Mutating a nanobody against a Paenibacillus DUF4097 protein

The target is a DUF4097 family beta strand repeat-containing protein from Paenibacillus, possibly a single domain of it. The binder is a 123-residue nanobody, numbered sequentially rather than by an antibody scheme. All structures and binding effects here are computed predictions, not measurements.

Target: MNNDVDVSATSGNVNIQLDEETPDATWMLQSGSGRRSVAVPLQDRNESNRKTEGRTGDGEFEVKLKTSSGNISIK

Starting design: QVQLVESGGGLVQAGGSLRLSCTASGRTFIIKATAWFRQAPGKERDRVSAITVPLDITWYHDSVKGRFTISRDNAKNTVYLQMNSLKPEDTAVYYCAAGETTKIEEAEDYDYWGQGTQVTVSS

Co-folded model of the target and the binder:
């Protein structure tokens, strides 16, 4: 069973507000010309030109967020 | 077997606000994503905003960023679209759509659709 999240867009902003809980997730954030802003600590953080990867908790499920010309924000 | 009913559309002056609601009934537990689309006459349906469950991941088209806010109320099986600072180009029929996965890219990713609600923004 796949409870993974896959959100992608050509444009537009992708946002997550983590008010009370940090999920057990492996994060894969991909942006083209926008910024990636991650306000929560990521374990095993790996940055490259267009990608930010990292893990919260035990990384149980995968969260992929992509936008070509927008911002990605995790608070 | 999910049914979606939109409400809250209407006529408003530019700069005004409207709040759209999308209420789901039936087997609502299978819904993993809900989105708003809009379609102006003679145009294809465009994505406006989307929200996933159980993790509230939201997405906004650039044309509505900072003006529209999507939210959900699980107790009421309802997703809202708060539309502020409305412009004439926001005029369209707004459709609520729901899918059984968190893939929110295309209209084809959504399994259930509402009837649409008209939003008209006068100059």
């Amino acid at each position: 069973m796949n409870n993974d999240v896959d959100v992608s867009a050509t444009s537009g902003n992708v946002n997550i507000q983590l008010d009370e809980e940090t999920p057990d997730a492996t994060w894969m954030l991909q942006s083209g010309s926008g910024r990636r802003s991650v306000a929560v600590p990521l374990q095993d953080r790996n940055e490259s030109n267009r990608k930010t990867e990292g893990r919260t908790g035990d990384g149980e499920f995968e969260v992929k967020l992509k936008t070509s010309s927008g911002n990605i924000s995790i608070k | 077997q999910v049914q979606l009913v939109e409400s809250g559309g209407g006529l408003v002056q530019a700069g005004g606000s409207l709040r759209l609601s999308c209420t789901a009934s039936g087997r609502t537990f299978i819904i993993k994503a809900t989105a708003w689309f809009r379609q102006a006459p003679g145009k294809e349906r465009d994505r406006v905003s989307a929200i996933t469950v159980p993790l509230d991941i939201t997405w906004y088209h650039d044309s509505v960023k900072g003006r529209f806010t999507i939210s959900r109320d699980n107790a009421k099986n309802t997703v809202y679209l708060q539309m502020n600072s409305l412009k004439p180009e926001d005029t369209a029929v707004y459709y609520c759509a729901a899918g059984e996965t968190t893939k929110i890219e295309e209209a084809e990713d959504y399994d259930y659709w509402g009837q649409g609600t008209q939003v008209t923004v006068s100059s």

The nanobody starts out lying along a target strand, with backbone hydrogen bonds from its Thr58 and Tyr60 to target Asn15 and Asn13. In CDR2, Leu55 and Ile57 cover a hydrophobic patch around target Ile16, while Trp59 meets the loop at target Ser11 and Gly12. CDR3 reaches target Val5 through Ser8 using Thr102, Ile104 and Glu105. Each step mutates the running best, initially this design, and is compared with it.

Step 1. In p.Leu55Met + p.Ile57Leu, the original leucine touches target Ile16 and Pro23, and the isoleucine touches target Val5, Val7, Ile16 and Leu65. Here's the takeaway: predicted binding deteriorates. No reliable pose emerges. Both replacements are hydrophobic, so shape may matter here as well as greasiness. The starting design stays.

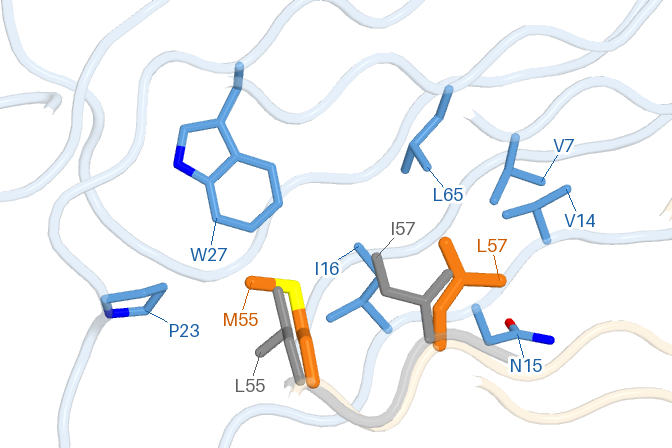
Close-up of p.Leu55Met + p.Ile57Leu near target Val7, Ile16, Pro23 and Leu65, with old side chains gray, new ones orange and target residues blue. Throughout, dashed lines are the polar contacts of just the one model drawn; the text goes by what most predictions agree on, which may be fewer bonds.

Step 2. Next comes p.Asp56Leu + p.Thr102Ile. Asp56 only grazes target Asn15 through Gln17, while Thr102 rests on target Val5 and hydrogen-bonds to the backbone of target Asp6. The predicted effect is weaker binding, and the pair is dropped. The pose is uncertain, but losing threonine's hydroxyl could cost that bond.

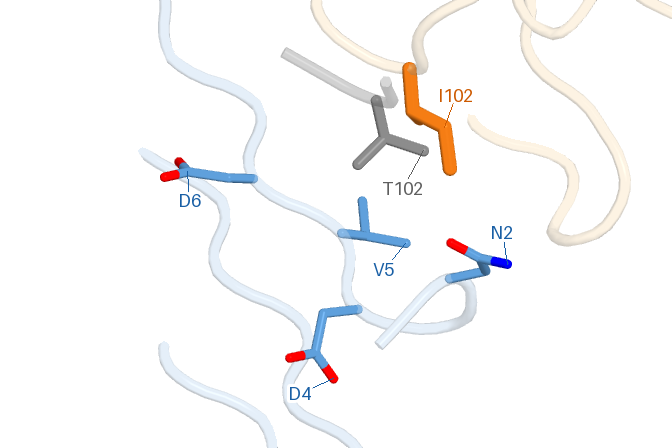
Close-up of p.Thr102Ile beside target Val5 and Asp6.

Step 3. With p.Ile57Val + p.Thr58Gln, the mutations fall on the isoleucine in the hydrophobic patch and the threonine bonded to the backbone of target Asn15. Modeling suggests that the binder gains affinity, making this the running best. Val57 gives up target Val5 but keeps its other partners. Gln58 retains the backbone pairing and lies against target Asn15, and binder Asp62 gains a hydrogen bond to target Asn13. A smaller residue at 57 may let the strands settle together, though either mutation could be responsible.

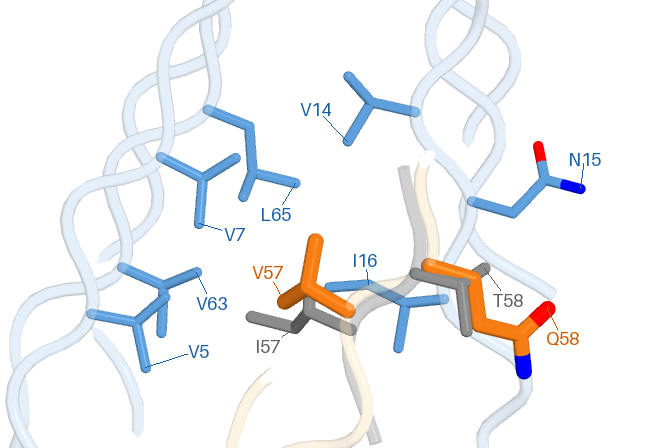
Close-up of p.Ile57Val + p.Thr58Gln with target Val5, Val7, Asn15, Ile16 and Leu65.

Step 4. In p.Val57Ile + p.Ile104Thr, Val57 starts against target Val7, Ile16 and Leu65, and Ile104 against target Val7. With these in place, the binder is predicted to bind worse, and neither is kept. There is no dependable pose to inspect. Both changes plausibly disturb the cover over target Val7, one through bulk and one through polarity.

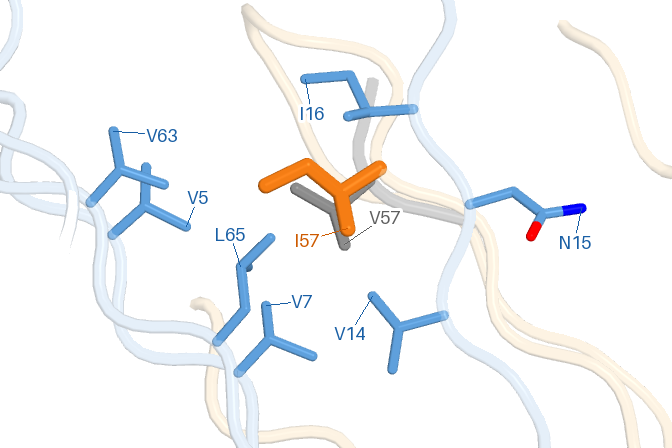
Close-up of p.Val57Ile among target Val7, Ile16 and Leu65.

Step 5. The pair p.Phe29Ser + p.Glu100Gly alters CDR1 and CDR3 residues with no lasting target contact. The takeaway is that predicted binding holds steady. The replacements also stay clear of the target, which probably explains the indifference. The running best is unchanged.

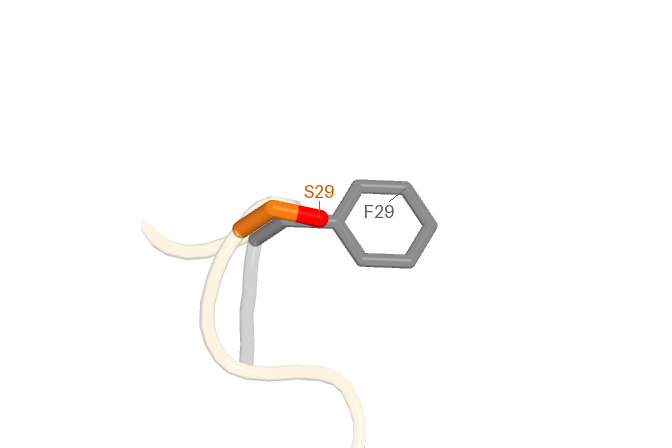
Close-up of p.Phe29Ser, with no target residue near enough to draw.

Step 6. Before p.Gln58His + p.Glu105Leu, Gln58 pairs with target Asn15, and Glu105 now lies against target Ala9 and Thr10. Binding is expected to get weaker, so the pair is set aside. His58 preserves the Asn15 contacts, but Leu105 loses target Thr10, and binder Asp56 sits near the like-charged target Asp19. Leucine may be a poor match for this polar loop.

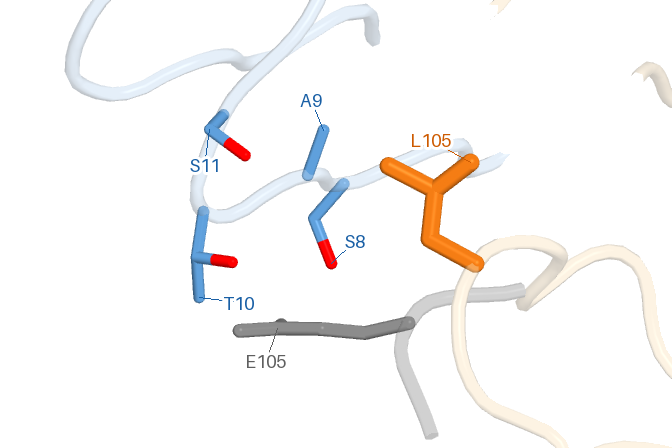
Close-up of p.Glu105Leu beside target Ser8, Ala9 and Thr10.

Step 7. The mutations p.Val57Ile + p.Ile104Leu change two residues that share target Val7. In the model, the binder loses affinity, and both are discarded. Ile57 regains target Val5 and Leu104 still touches target Val7, so the contacts do not explain the loss. Touching more residues need not mean fitting better.

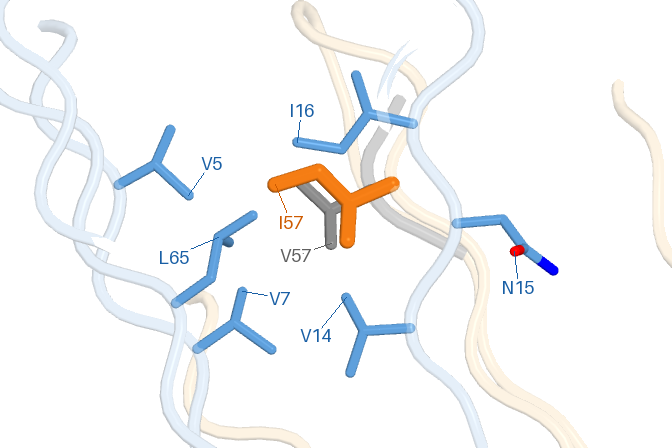
Close-up of p.Val57Ile with target Val5, Val7, Ile16 and Leu65.

Step 8. Three residues change in p.Leu55Val + p.Trp59Asp + p.Glu105Gln. Leu55 currently contacts target Val5, Ile16, Trp27 and Val63. Trp59 covers target Ala9, Ser11 and Gly12, bonding to the Ser11 backbone, and Glu105 meets target Ala9 and Thr10. This variant is predicted to bind far worse and is dropped. It has no trustworthy pose. Shortening leucine and trading a ring for a charge could each remove important packing.

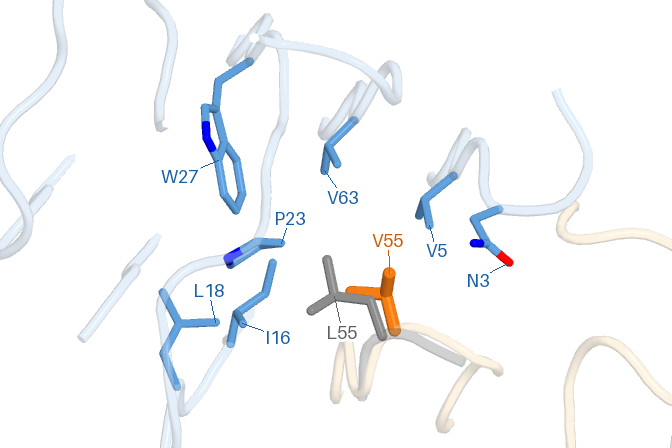
Close-up of p.Leu55Val, overlaid on the earlier design's pose, near target Val5, Ile16, Trp27 and Val63.

Step 9. In p.Leu55Tyr + p.Gln58Tyr, rings replace the leucine in the hydrophobic patch and the glutamine on target Asn15. The computed takeaway is that binding deteriorates, so neither stays. Tyr55 reaches target Pro23 but loses target Trp27 and Val63, while Tyr58 holds Asn15. Binder Asp56 gains a backbone bond to target Gln17, yet binder Tyr60, Asp62 and Lys65 all release target Asn13. The added bulk may pry open one end of the strand pairing.

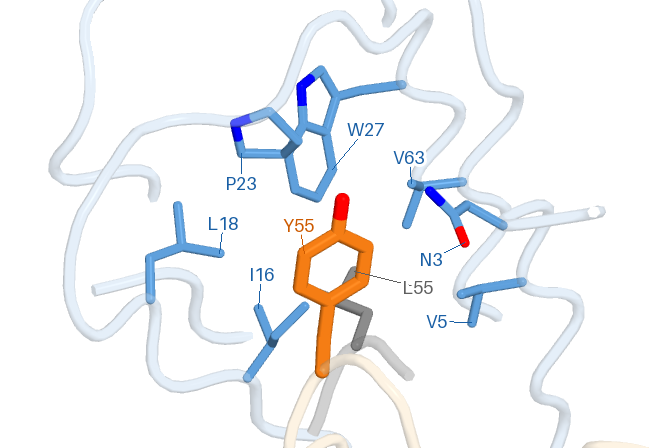
Close-up of p.Leu55Tyr near target Val5, Ile16, Pro23 and Trp27.

Step 10. With p.Leu55Gly + p.Ile104Thr, the side chains at stake are leucine on target Val5, Ile16, Trp27 and Val63, and isoleucine on target Val7. The predicted effect is much weaker binding, and the pair is rejected. No pose is convincing. Removing one side chain and making another polar probably leaves hydrophobic surface uncovered.

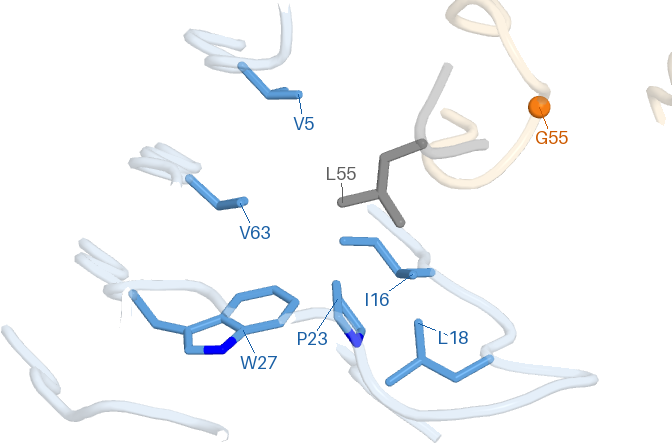
Close-up of p.Leu55Gly, overlaid on the earlier design's pose, with target Val5, Ile16, Trp27 and Val63.

Step 11. The set p.Thr34Val + p.Val53Ile + p.Thr101Ser changes one residue in each CDR, none in regular contact with the target. Modeling suggests a gain in affinity, and all three join the running best. The new residues make no persistent contacts either, so the interface offers no explanation. They might support the binding loops from behind.

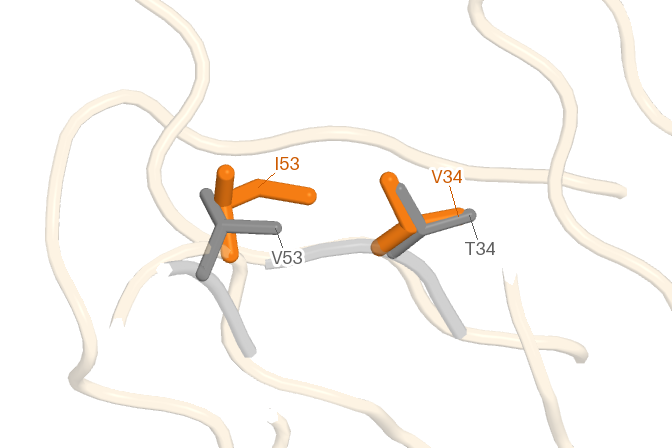
Close-up of p.Thr34Val + p.Val53Ile, with no target residue within drawing range.

Step 12. Going into p.Leu55Tyr + p.Glu105Arg, Leu55 touches target Val5, Ile16 and Val63, and Glu105 touches target Ala9. With both in place, the binder is expected to bind worse, and they are dropped. Tyr55 picks up target Asn3 and Pro23 but leaves Ile16, Arg105 moves to target Ser8, and Gln58 adds a hydrogen bond to target Asn15. Tyrosine may be too large for leucine's seat.

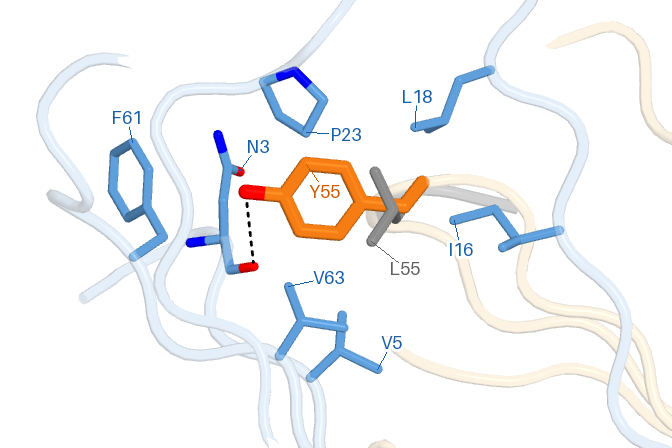
Close-up of p.Leu55Tyr with target Asn3, Val5, Ile16, Pro23 and Val63.

Step 13. In p.Pro54Ala + p.Leu55Ile + p.Ile104Leu, the proline brushes target Asn3, Leu55 sits in its patch and Ile104 rests on target Val7. The takeaway is that predicted binding deteriorates sharply, so none is kept. Ala54 skims target Met1, Leu104 keeps target Val7, and binder Asp56 pairs with target Gln17. Ile55 holds only target Val5, suggesting that a side chain branched close to the backbone cannot reach as leucine does.

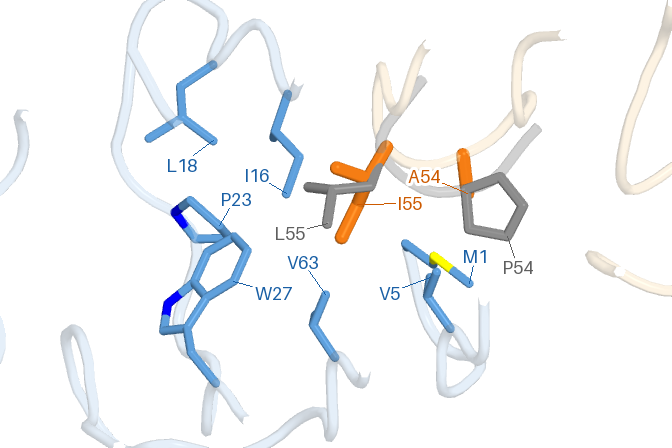
Close-up of p.Pro54Ala + p.Leu55Ile near target Met1, Val5, Ile16 and Val63.

Step 14. The pair p.Trp59His + p.Ile104Val shrinks the ring over target Ala9, Ser11 and Gly12 and the side chain on target Val7. Binding is expected to get neither stronger nor weaker, and the running best stands. His59 keeps target Gly12 and the bond to the Ser11 backbone, which may be what this position mainly needs. Val104 loses its contact and binder Asp62 its bond to target Asn13, while binder Lys103 meets target Asp6.

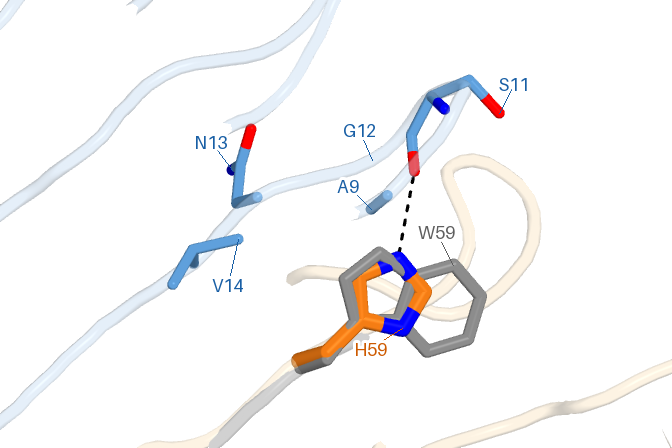
Close-up of p.Trp59His beside target Ala9, Ser11 and Gly12.

Step 15. With p.Leu55Ile + p.Ile104Val, the outgoing leucine contacts target Val5, Ile16 and Val63, and the outgoing isoleucine contacts target Val7. Modeling suggests a large loss of affinity, and the pair is discarded. Ile55 trades target Ile16 and Val63 for Phe61, and Val104 only grazes target Ser8. A new salt bridge from binder Lys103 to target Asp6 evidently cannot compensate. Since Val104 was tolerated in step 14, Ile55 is the likelier cause.

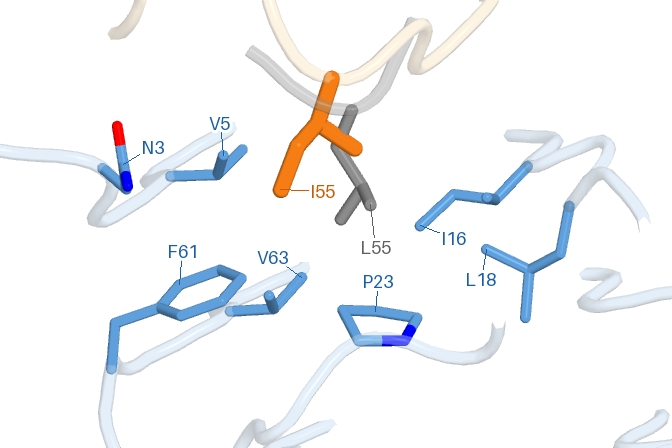
Close-up of p.Leu55Ile with target Val5, Ile16, Phe61 and Val63.

Step 16. The set p.Leu55Val + p.Val57Met + p.Glu105Ser replaces both CDR2 residues on target Ile16 and the glutamate on target Ala9. This binder is predicted to bind far worse and is not carried forward. The pose shifts: Val55 moves to target Pro23 and Phe61, Met57 takes over leucine's former partners, and Ser105 bonds to target Asp6 and Ser8. Gln58 pairs with target Gln17 instead of Asn15, Trp59 loses its bond to target Ser11, and binder Asp56 nears target Asp19. The strand appears to have slipped into a poorer register.

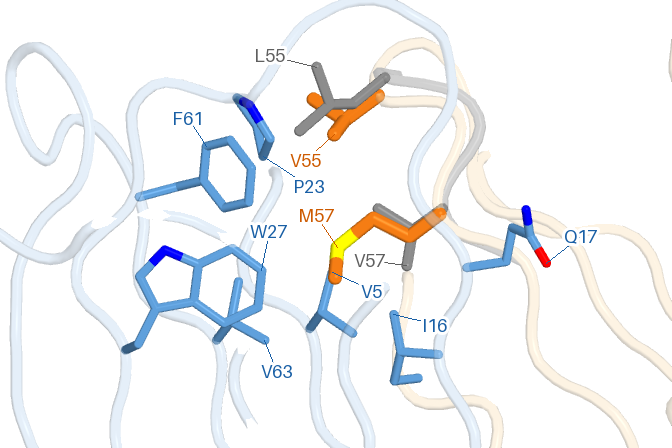
Close-up of p.Leu55Val + p.Val57Met, with the old binder overlaid on the new pose, near target Ile16, Pro23, Trp27 and Phe61.

Step 17. In p.Phe29Ser + p.Asp56Gly, the phenylalanine has no stable target contact and the aspartate just brushes target Asn15. Here's the takeaway: predicted binding improves, and this becomes the running best. Ser29 stays clear and Gly56 skims target Asn15 and Ile16. Trp59 packs less against target Ser11, and binder Asp62 releases target Asn13, so contacts do not explain the gain. Step 5 points tentatively to Gly56, which may ease the turn or remove repulsion from target Asp19.

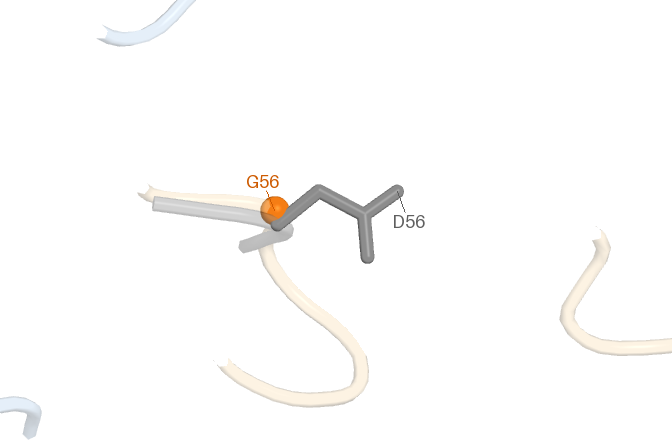
Close-up of p.Asp56Gly, with no target residue close enough to show.

Step 18. Before p.Thr52Arg + p.Gly56Ala + p.Glu105Asp, Thr52 grazes target Val5 and Val7, Gly56 grazes target Asn15 and Ile16, and Glu105 lies on target Ala9 and Thr10, hydrogen-bonding to Thr10's backbone and side chain. The predicted effect is little change in binding, so the running best stays. Arg52 contacts target Val7, Ala56 brushes target Asn15, and Asp105 loses only the side-chain bond. Pro54 meets target Asn3 and Val5 and Gln58 adds a bond to target Asn15, but Thr102 loses its bond to target Asp6. Gains and losses may cancel.

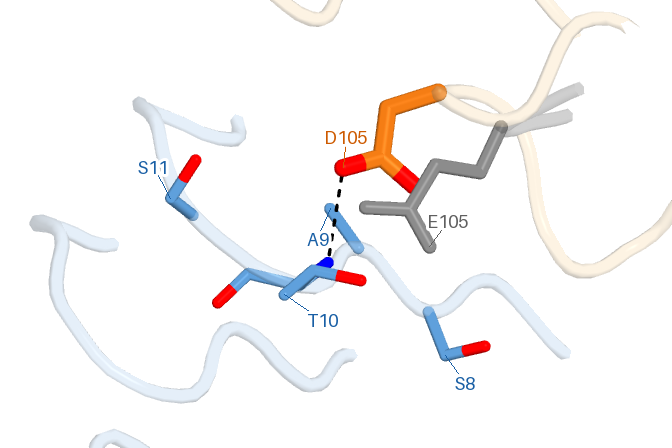
Close-up of p.Glu105Asp beside target Ala9 and Thr10.

The best design overall comes from step 17 and carries p.Phe29Ser + p.Thr34Val + p.Val53Ile + p.Asp56Gly + p.Ile57Val + p.Thr58Gln + p.Thr101Ser. It is predicted to bind far better than the start, with a confidently modeled interface.

Final design: QVQLVESGGGLVQAGGSLRLSCTASGRTSIIKAVAWFRQAPGKERDRVSAITIPLGVQWYHDSVKGRFTISRDNAKNTVYLQMNSLKPEDTAVYYCAAGESTKIEEAEDYDYWGQGTQVTVSS

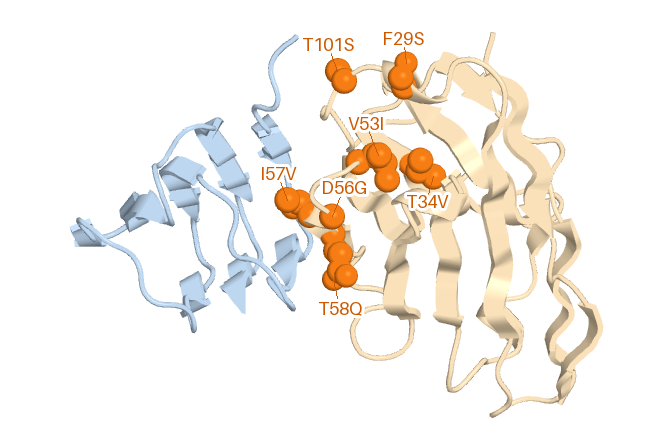
The whole final complex, with the target pale blue, the binder pale orange and side chains that differ from the start as orange spheres.

The predictions favor a binder that pairs with the target's strand and fits the neighboring hydrophobic patch closely, although every step combined mutations and single positions are judged by inference. Leucine is preferred at binder position 55, against target Val5, Ile16, Pro23 and Val63: every variant replacing it fares worse, especially those with glycine, valine or isoleucine. Position 57 favors a compact valine on target Ile16 and Leu65, and 56 seems to suit a small, uncharged residue. Gln58 and Tyr60 supply backbone bonds to target Asn15 and Asn13, with Gln58 also bonding to target Gln17. Position 59 favors a ring that can hydrogen-bond to the target Ser11 backbone, either tryptophan or histidine.

In CDR3, the predictions favor threonine at 102 for target Val5 and Asp6, a hydrophobic isoleucine at 104 for target Val7, and an acidic side chain at 105 beside target Ala9 and Thr10. They argue against extra bulk at 55 or 57, rings at 58, a polar residue at 104, and changes that pull the paired strands apart or out of register.